# Mutations at a nanobody interface with an acylphosphatase

The binder, a 113-residue nanobody, covers one face of a helix and the neighbouring strands of an acylphosphatase from the Parcubacteria group. All structures and outcomes here come from a computational model, not from an assay.

Target sequence: MKTRLECVISGKVQGVFFRDFIQERAFELGLTGLVSNRHDGTVSFIAEGEKPQLEKLLVAAQAGPARAEVTNIDMQWLEPIGEFFTFSVVAGRE

Starting binder sequence: QVQLVESGGGLVQPGRSLRLSCAASGYTIEGELLAWYRQAPGKQRELVASILSPESTYYADSVKGRFTISRDNGKNTVYLQMNSLKPEDTAVYYCNVLGGNYWGQGTQVTVSS

In silico complex, binder last:
Amino acid sequence: MKTRLECVISGKVQGVFFRDFIQERAFELGLTGLVSNRHDGTVSFIAEGEKPQLEKLLVAAQAGPARAEVTNIDMQWLEPIGEFFTFSVVAGRE
Amino acid sequence: QVQLVESGGGLVQPGRSLRLSCAASGYTIEGELLAWYRQAPGKQRELVASILSPESTYYADSVKGRFTISRDNGKNTVYLQMNSLKPEDTAVYYCNVLGGNYWGQGTQVTVSS
């Protein structure tokens, strides 16, 4: 059963290749969506797919890449929209 | 008030086992991402293990196959079963509830002959 996970990740999470890390994990898990940096210093992602795979992405996000330090994740579980066909890093301000 | 209390640490010989417990009060752990961290003297704190569900767990490479994280939602408690302990496992172990950024005061584990 498909579902949607939206997360906002706080901590030392920008400038540490966090978005690339999330995209790689999401690709390995067969998930679609996007990840972006926010102006407040957080990283946000939207992911759609099977709930067990989304849970694995969430656990991976908490661990993060080597240079990151995750201090909080705000998450929402939502009905899927079906708007994504791949998992993208939103290009933008670094 | 939210309180996380670790217990089960101690001094043990290499190759032995310990089971750490972290009991939460003032906060319900069910559905939360729970973790054990450790910090050895002079080193940075590192993530040891985390659990969201039985099928969604993480283990650091240094403990994989030896440590098992688990939870008992009915007792509002998270556990770390530590088998085949090595001297390099010596550290203060902290439990953490990520969603609220809550931390315990830690329990000392010392592995020495």

Numbering is sequential along each chain rather than by an antibody scheme. The target's helix presents E55, L58, Q62 and A63, and a strand adds N72 and I73. Each mutant is made from, and compared with, the baseline, which is the best design so far.

## S to R at position 56

Binder S56, in CDR2, packs against target E55. In predicted binding, arginine here is a step backward. The mutant has no reliable pose. Arginine could pair with a glutamate, but its length, or repulsion from nearby target K56, may outweigh that.

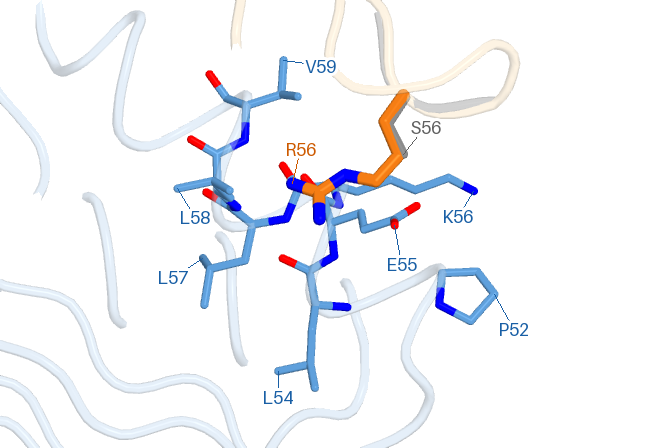
S to R at position 56 is overlaid on the earlier pose near target E55 and K56, with the old side chain gray, the new one orange and target residues blue. Throughout, dashed lines are the polar contacts of just the one model drawn; the text follows the consensus of the predictions, so the two can differ.

## S to A at position 56

This mutation removes the hydroxyl from the same serine against target E55. The binder is predicted to hold more tightly and becomes the baseline. A56 packs on both E55 and K56 of the target, suggesting that a methyl group suits their aliphatic stems.

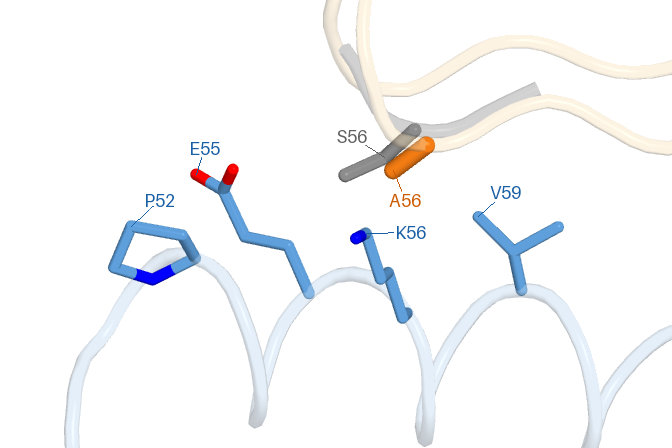
S to A at position 56 is shown with target E55 and K56.

## A to Y at position 56

Tyrosine replaces the alanine lying against target E55 and K56. Predicted affinity falls sharply, and no dependable pose emerges. Together with the arginine result, this suggests little room at this position.

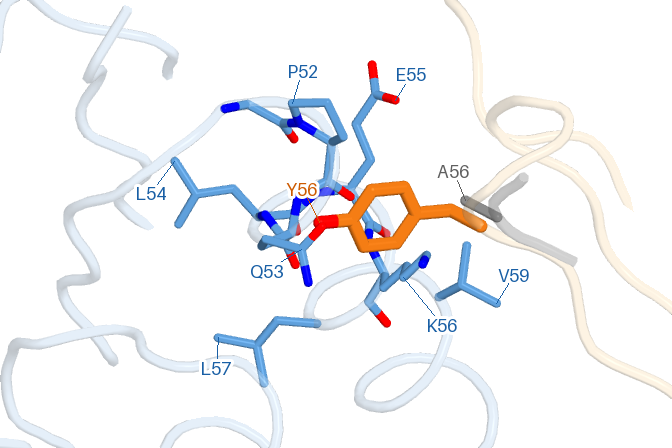
A to Y at position 56 is overlaid on the earlier pose near target E55 and K56.

## L to A at position 98

Binder L98, in CDR3, rests against target Q62 and I73. The mutant gains predicted affinity and becomes the baseline. A98 only grazes the target, but binder L33 now meets target L58, and binder N101 meets target N72. Removing bulk may let these neighbours settle closer.

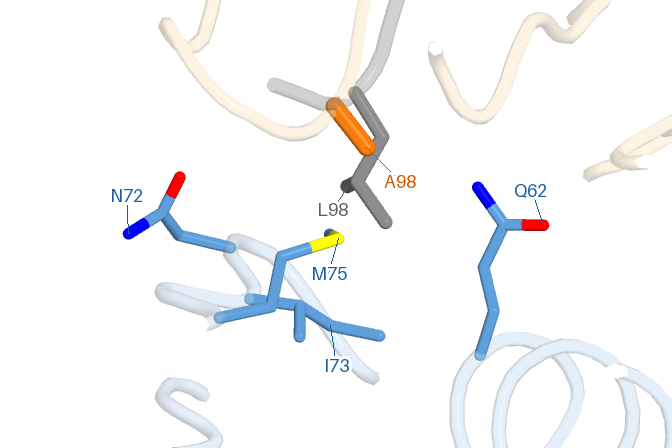
L to A at position 98 is shown with target Q62, N72, I73 and M75.

## G to A at position 99

Binder G99, in CDR3, brushes target I73, D74 and M75. The mutant is modelled to engage the target about as tightly as the baseline and is not kept. A99 only skims target N72, I73 and M75, so the methyl appears to add little.

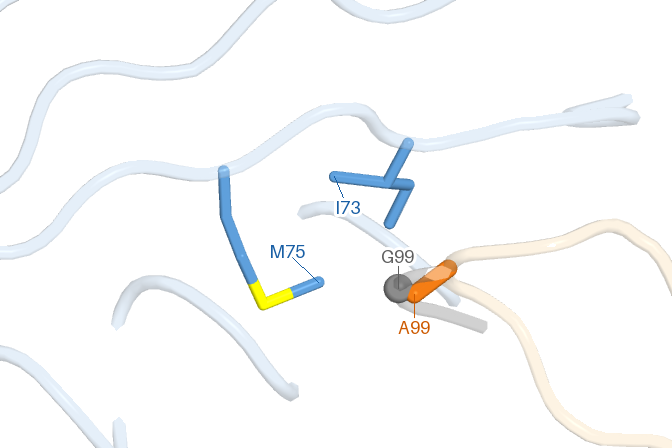
G to A at position 99 is shown with target I73 and M75.

## L to I at position 52

Binder L52, in CDR2, packs against target E55 and L58. Isoleucine strengthens predicted binding and enters the baseline. I52 keeps the E55 contact but loses L58, so the contacts do not explain the gain.

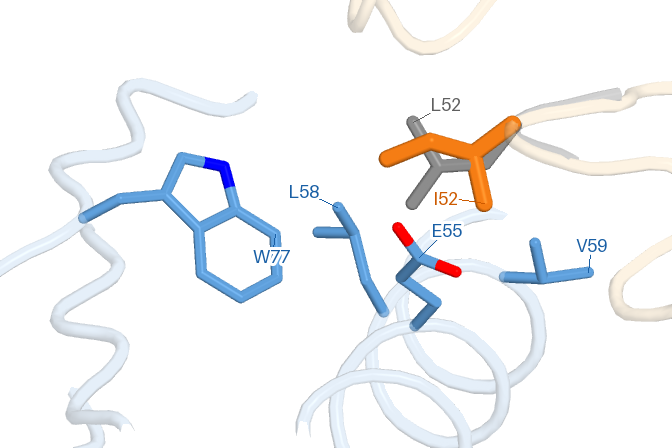
L to I at position 52 is shown with target E55, L58, V59 and W77.

## T to S at position 57

Binder T57, in CDR2, lies in marginal contact with target V59. In predicted binding, serine is neither a gain nor a loss, and the baseline stands. The contact remains faint, suggesting that the threonine methyl matters little.

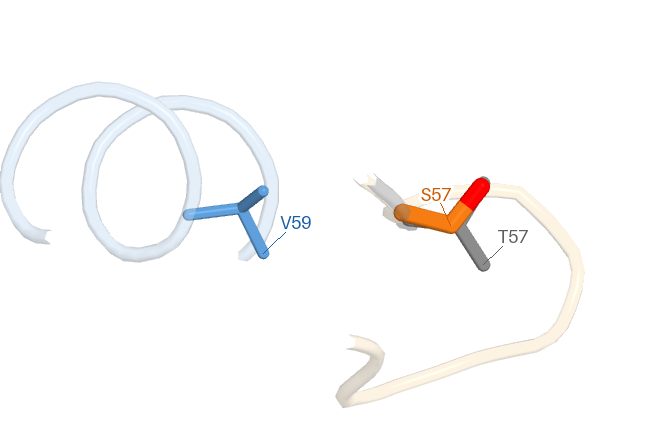
T to S at position 57 is shown with target V59.

## S to N at position 53

Binder S53, in CDR2, forms a hydrogen bond with target E55. The mutant is predicted to be much looser than the baseline. N53 still bonds to E55, leaving the loss unexplained by the contacts.

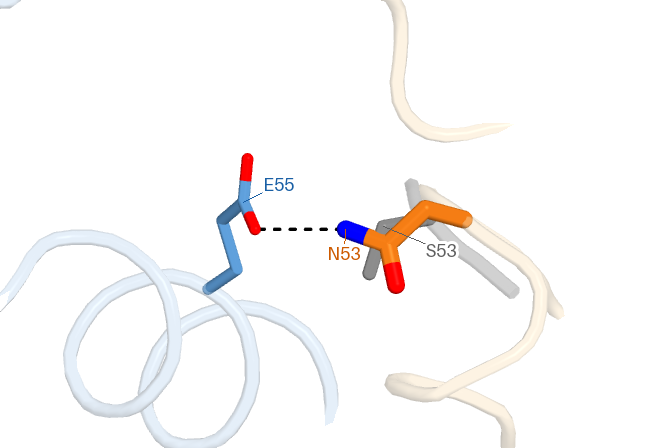
S to N at position 53 is shown with target E55.

## I to H at position 52

Binder I52 sits against target E55. With histidine, predicted affinity drops steeply. H52 hydrogen-bonds to E55 and packs on it and on target L58 and W77, while binder N101 gains a backbone hydrogen bond to target N72. The added contacts do not account for the loss, though a polar ring may be costly to bury here.

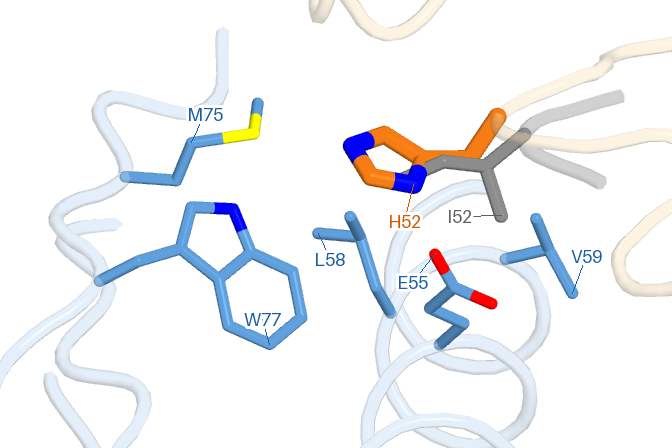
I to H at position 52 is shown with target E55, L58 and W77.

## L to V at position 34, S to N at position 53 and T to S at position 57

Binder L34, in CDR1, has no lasting target contact, S53 bonds to target E55, and T57 grazes target V59. The mutant roughly keeps its predicted affinity and is not adopted. Those contacts are unchanged, and binder I52 picks up target L58. The companion mutations apparently offset the penalty of N53 alone, but neither is isolated as the cause.

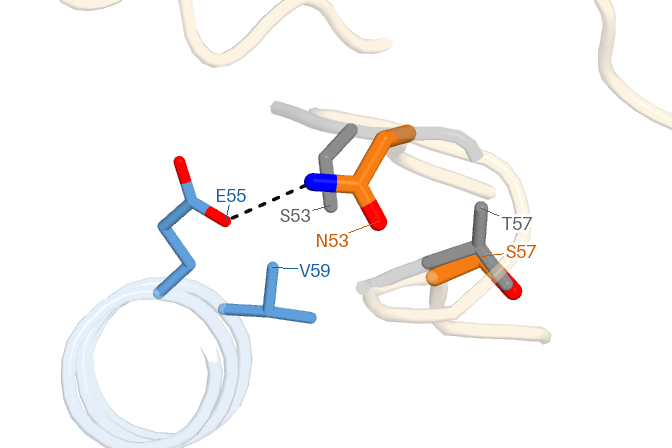
S to N at position 53 and T to S at position 57 are shown with target E55 and V59.

## L to V at position 34, T to S at position 57 and G to K at position 99

The first two mutations recur, now with a change to binder G99, which skims target I73 and M75. This mutant is modelled to engage the target more tightly, and all three mutations enter the baseline. V34 still lacks steady contact and S57 still grazes target V59, while K99 packs on M75. Lysine's long aliphatic stem may suit methionine, but no single mutation can take the credit.

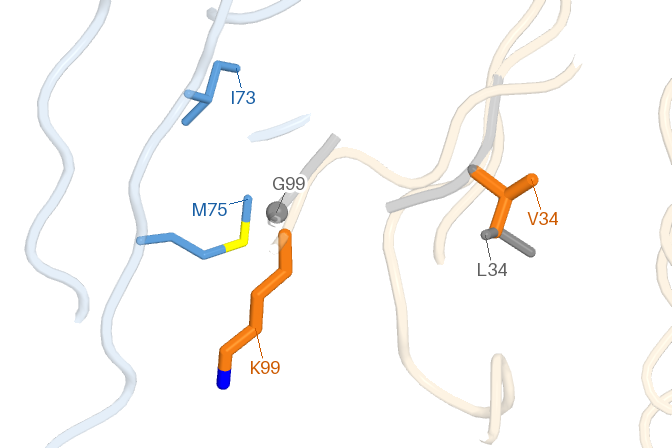
G to K at position 99 and L to V at position 34 are shown with target I73 and M75.

## L to I at position 33

Binder L33, in CDR1, packs against target L58 and Q62. Isoleucine greatly weakens predicted binding. No reliable pose is found; branching nearer the backbone may spoil the fit against the helix.

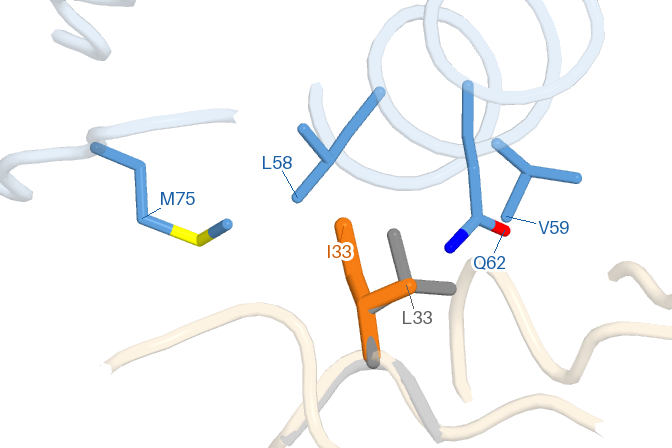
L to I at position 33 is overlaid on the earlier pose near target L58 and Q62.

## S to H at position 50

Binder S50, in CDR2, hydrogen-bonds to target Q62. In predicted binding, histidine is a large step backward. The model cannot place the mutant with confidence, perhaps because the ring crowds the helix.

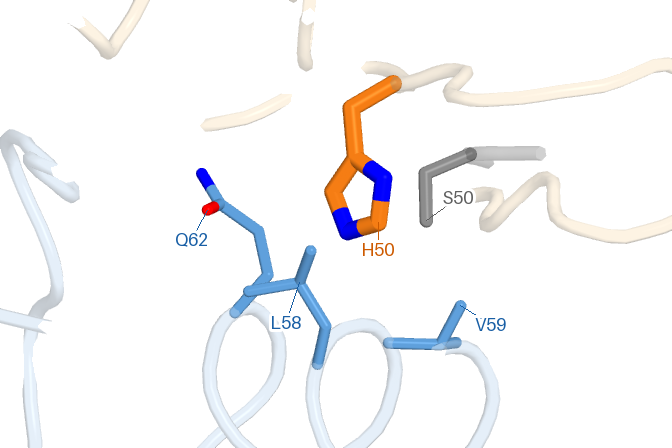
S to H at position 50 is shown with target L58, V59 and Q62.

## A to F at position 98

Binder A98 makes only light contact with target Q62, I73 and M75. The phenylalanine mutant is expected to be far looser than the baseline. F98 packs on target Q62, N72 and I73, but binder L33 loses target L58 and binder L47 loses Q62. As with leucine, bulk here seems to hold neighbours off the helix.

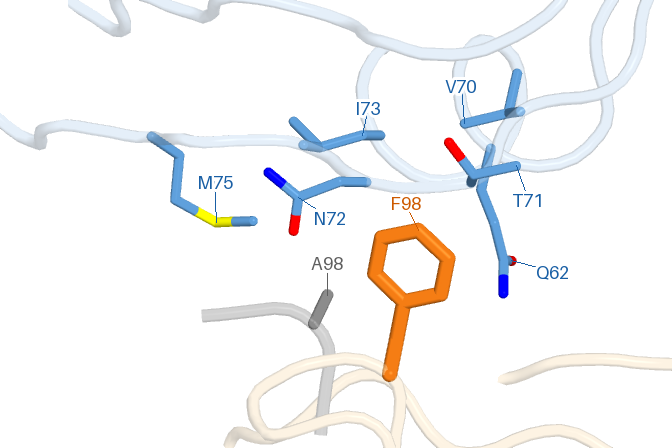
A to F at position 98 is shown with target Q62, N72, I73 and M75.

## S to T at position 50

Threonine adds a methyl to the serine bonded to target Q62. Predicted affinity falls sharply. T50 keeps the hydrogen bond and adds packing on target V59, so no lost contact explains the result. As with histidine, anything larger than serine may be too much.

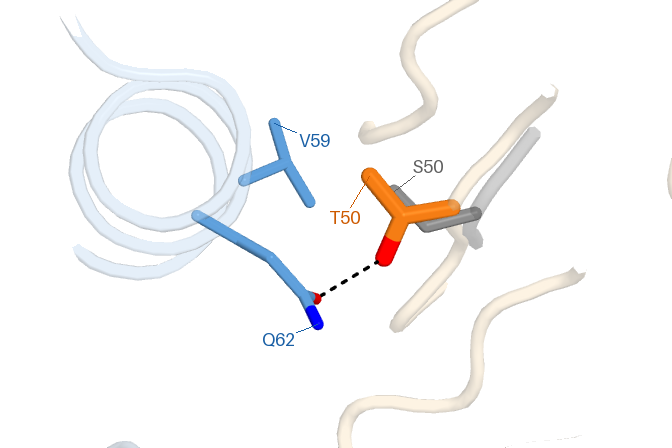
S to T at position 50 is shown with target V59 and Q62.

## I to L at position 52, Y to D at position 58 and K to T at position 99

Binder I52 packs on target E55 and V59, Y58 on target A63, and K99 on target M75. The mutant loses much of its predicted affinity and has no dependable pose. Trading an aromatic ring for a charge beside A63 is a plausible cause, but the three effects cannot be separated.

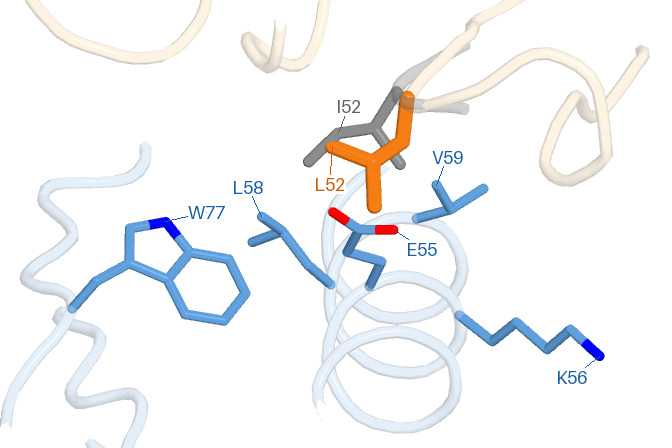
I to L at position 52 is overlaid on the earlier pose near target E55, L58 and V59.

## I to Y at position 52

Tyrosine replaces the isoleucine against target E55 and V59. The mutant is modelled to engage the target far less tightly. Y52 packs on target E55, L58 and W77 and hydrogen-bonds to W77. Binder G100 gains a backbone hydrogen bond to target N72, while binder L47 loses target Q62. Like histidine, the ring reaches W77, possibly at the expense of the overall fit.

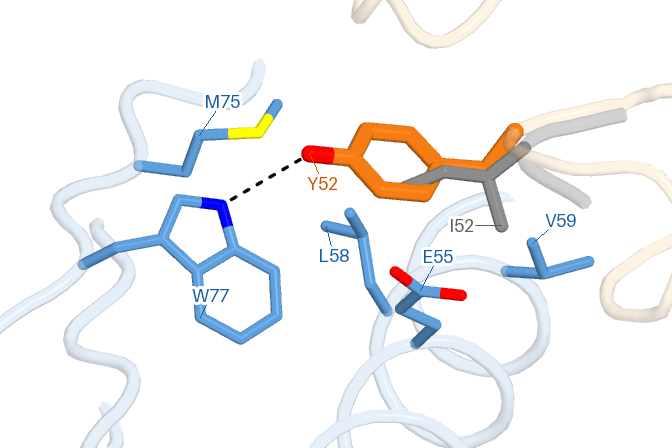
I to Y at position 52 is shown with target E55, L58, V59 and W77.

## N to I at position 96

Binder N96, at the base of CDR3, only brushes target Q62. Isoleucine severely weakens predicted binding. No reliable pose results, which so faint a contact does not explain; the asparagine may help shape the loop.

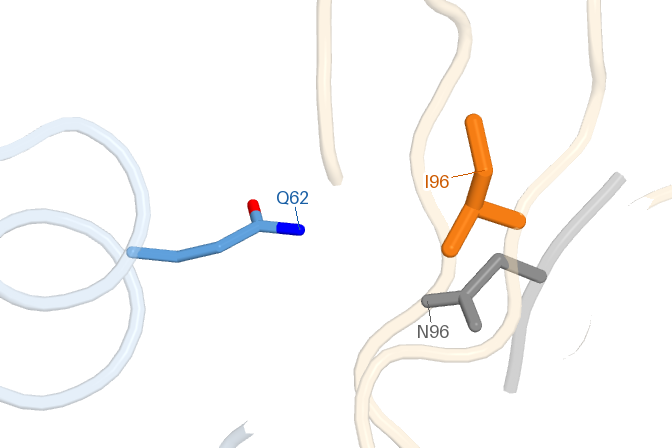
N to I at position 96 is shown with target Q62.

## The best design and what the target favors

The best design carries V34, I52, A56, S57, A98 and K99. It is predicted to bind far better than the starting nanobody, with a confidently modelled interface.

Final binder sequence: QVQLVESGGGLVQPGRSLRLSCAASGYTIEGELVAWYRQAPGKQRELVASIISPEASYYADSVKGRFTISRDNGKNTVYLQMNSLKPEDTAVYYCNVAKGNYWGQGTQVTVSS

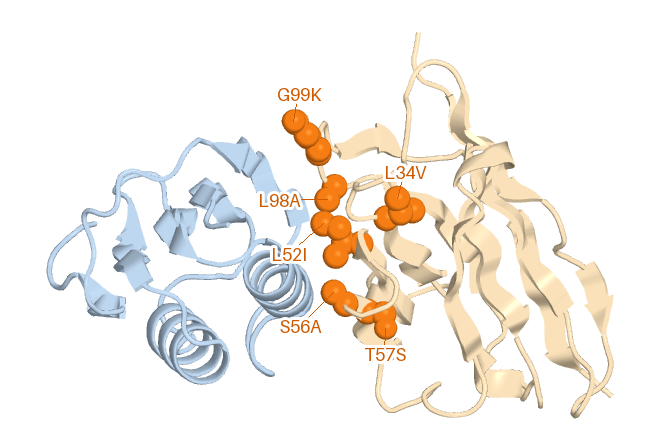
The final complex shows the target in pale blue and the binder in pale orange, with side chains that differ from the start as orange spheres.

The predictions favor a close fit along the target's helix, centred on Q62. That glutamine takes a hydrogen bond from binder S50 and packing from binder L33 and framework L47. L33 also covers target L58, while L47 and binder Y58 cover target A63. Near target E55, K56 and V59, compact nonpolar side chains do best: isoleucine at binder position 52 and alanine at 56. Along the strand, the predictions favor alanine at binder position 98, with binder K99 and N101 resting on target M75 and N72.

The predictions disfavor rings at binder position 52, bulk at 56 and 98, enlargement of S50, and isoleucine at 33 or 96. Serine is the safer choice at 53, where asparagine is tolerated only alongside other mutations. On this surface, extra contacts often accompany weaker predicted binding, and side chains that leave their neighbours room tend to fare better.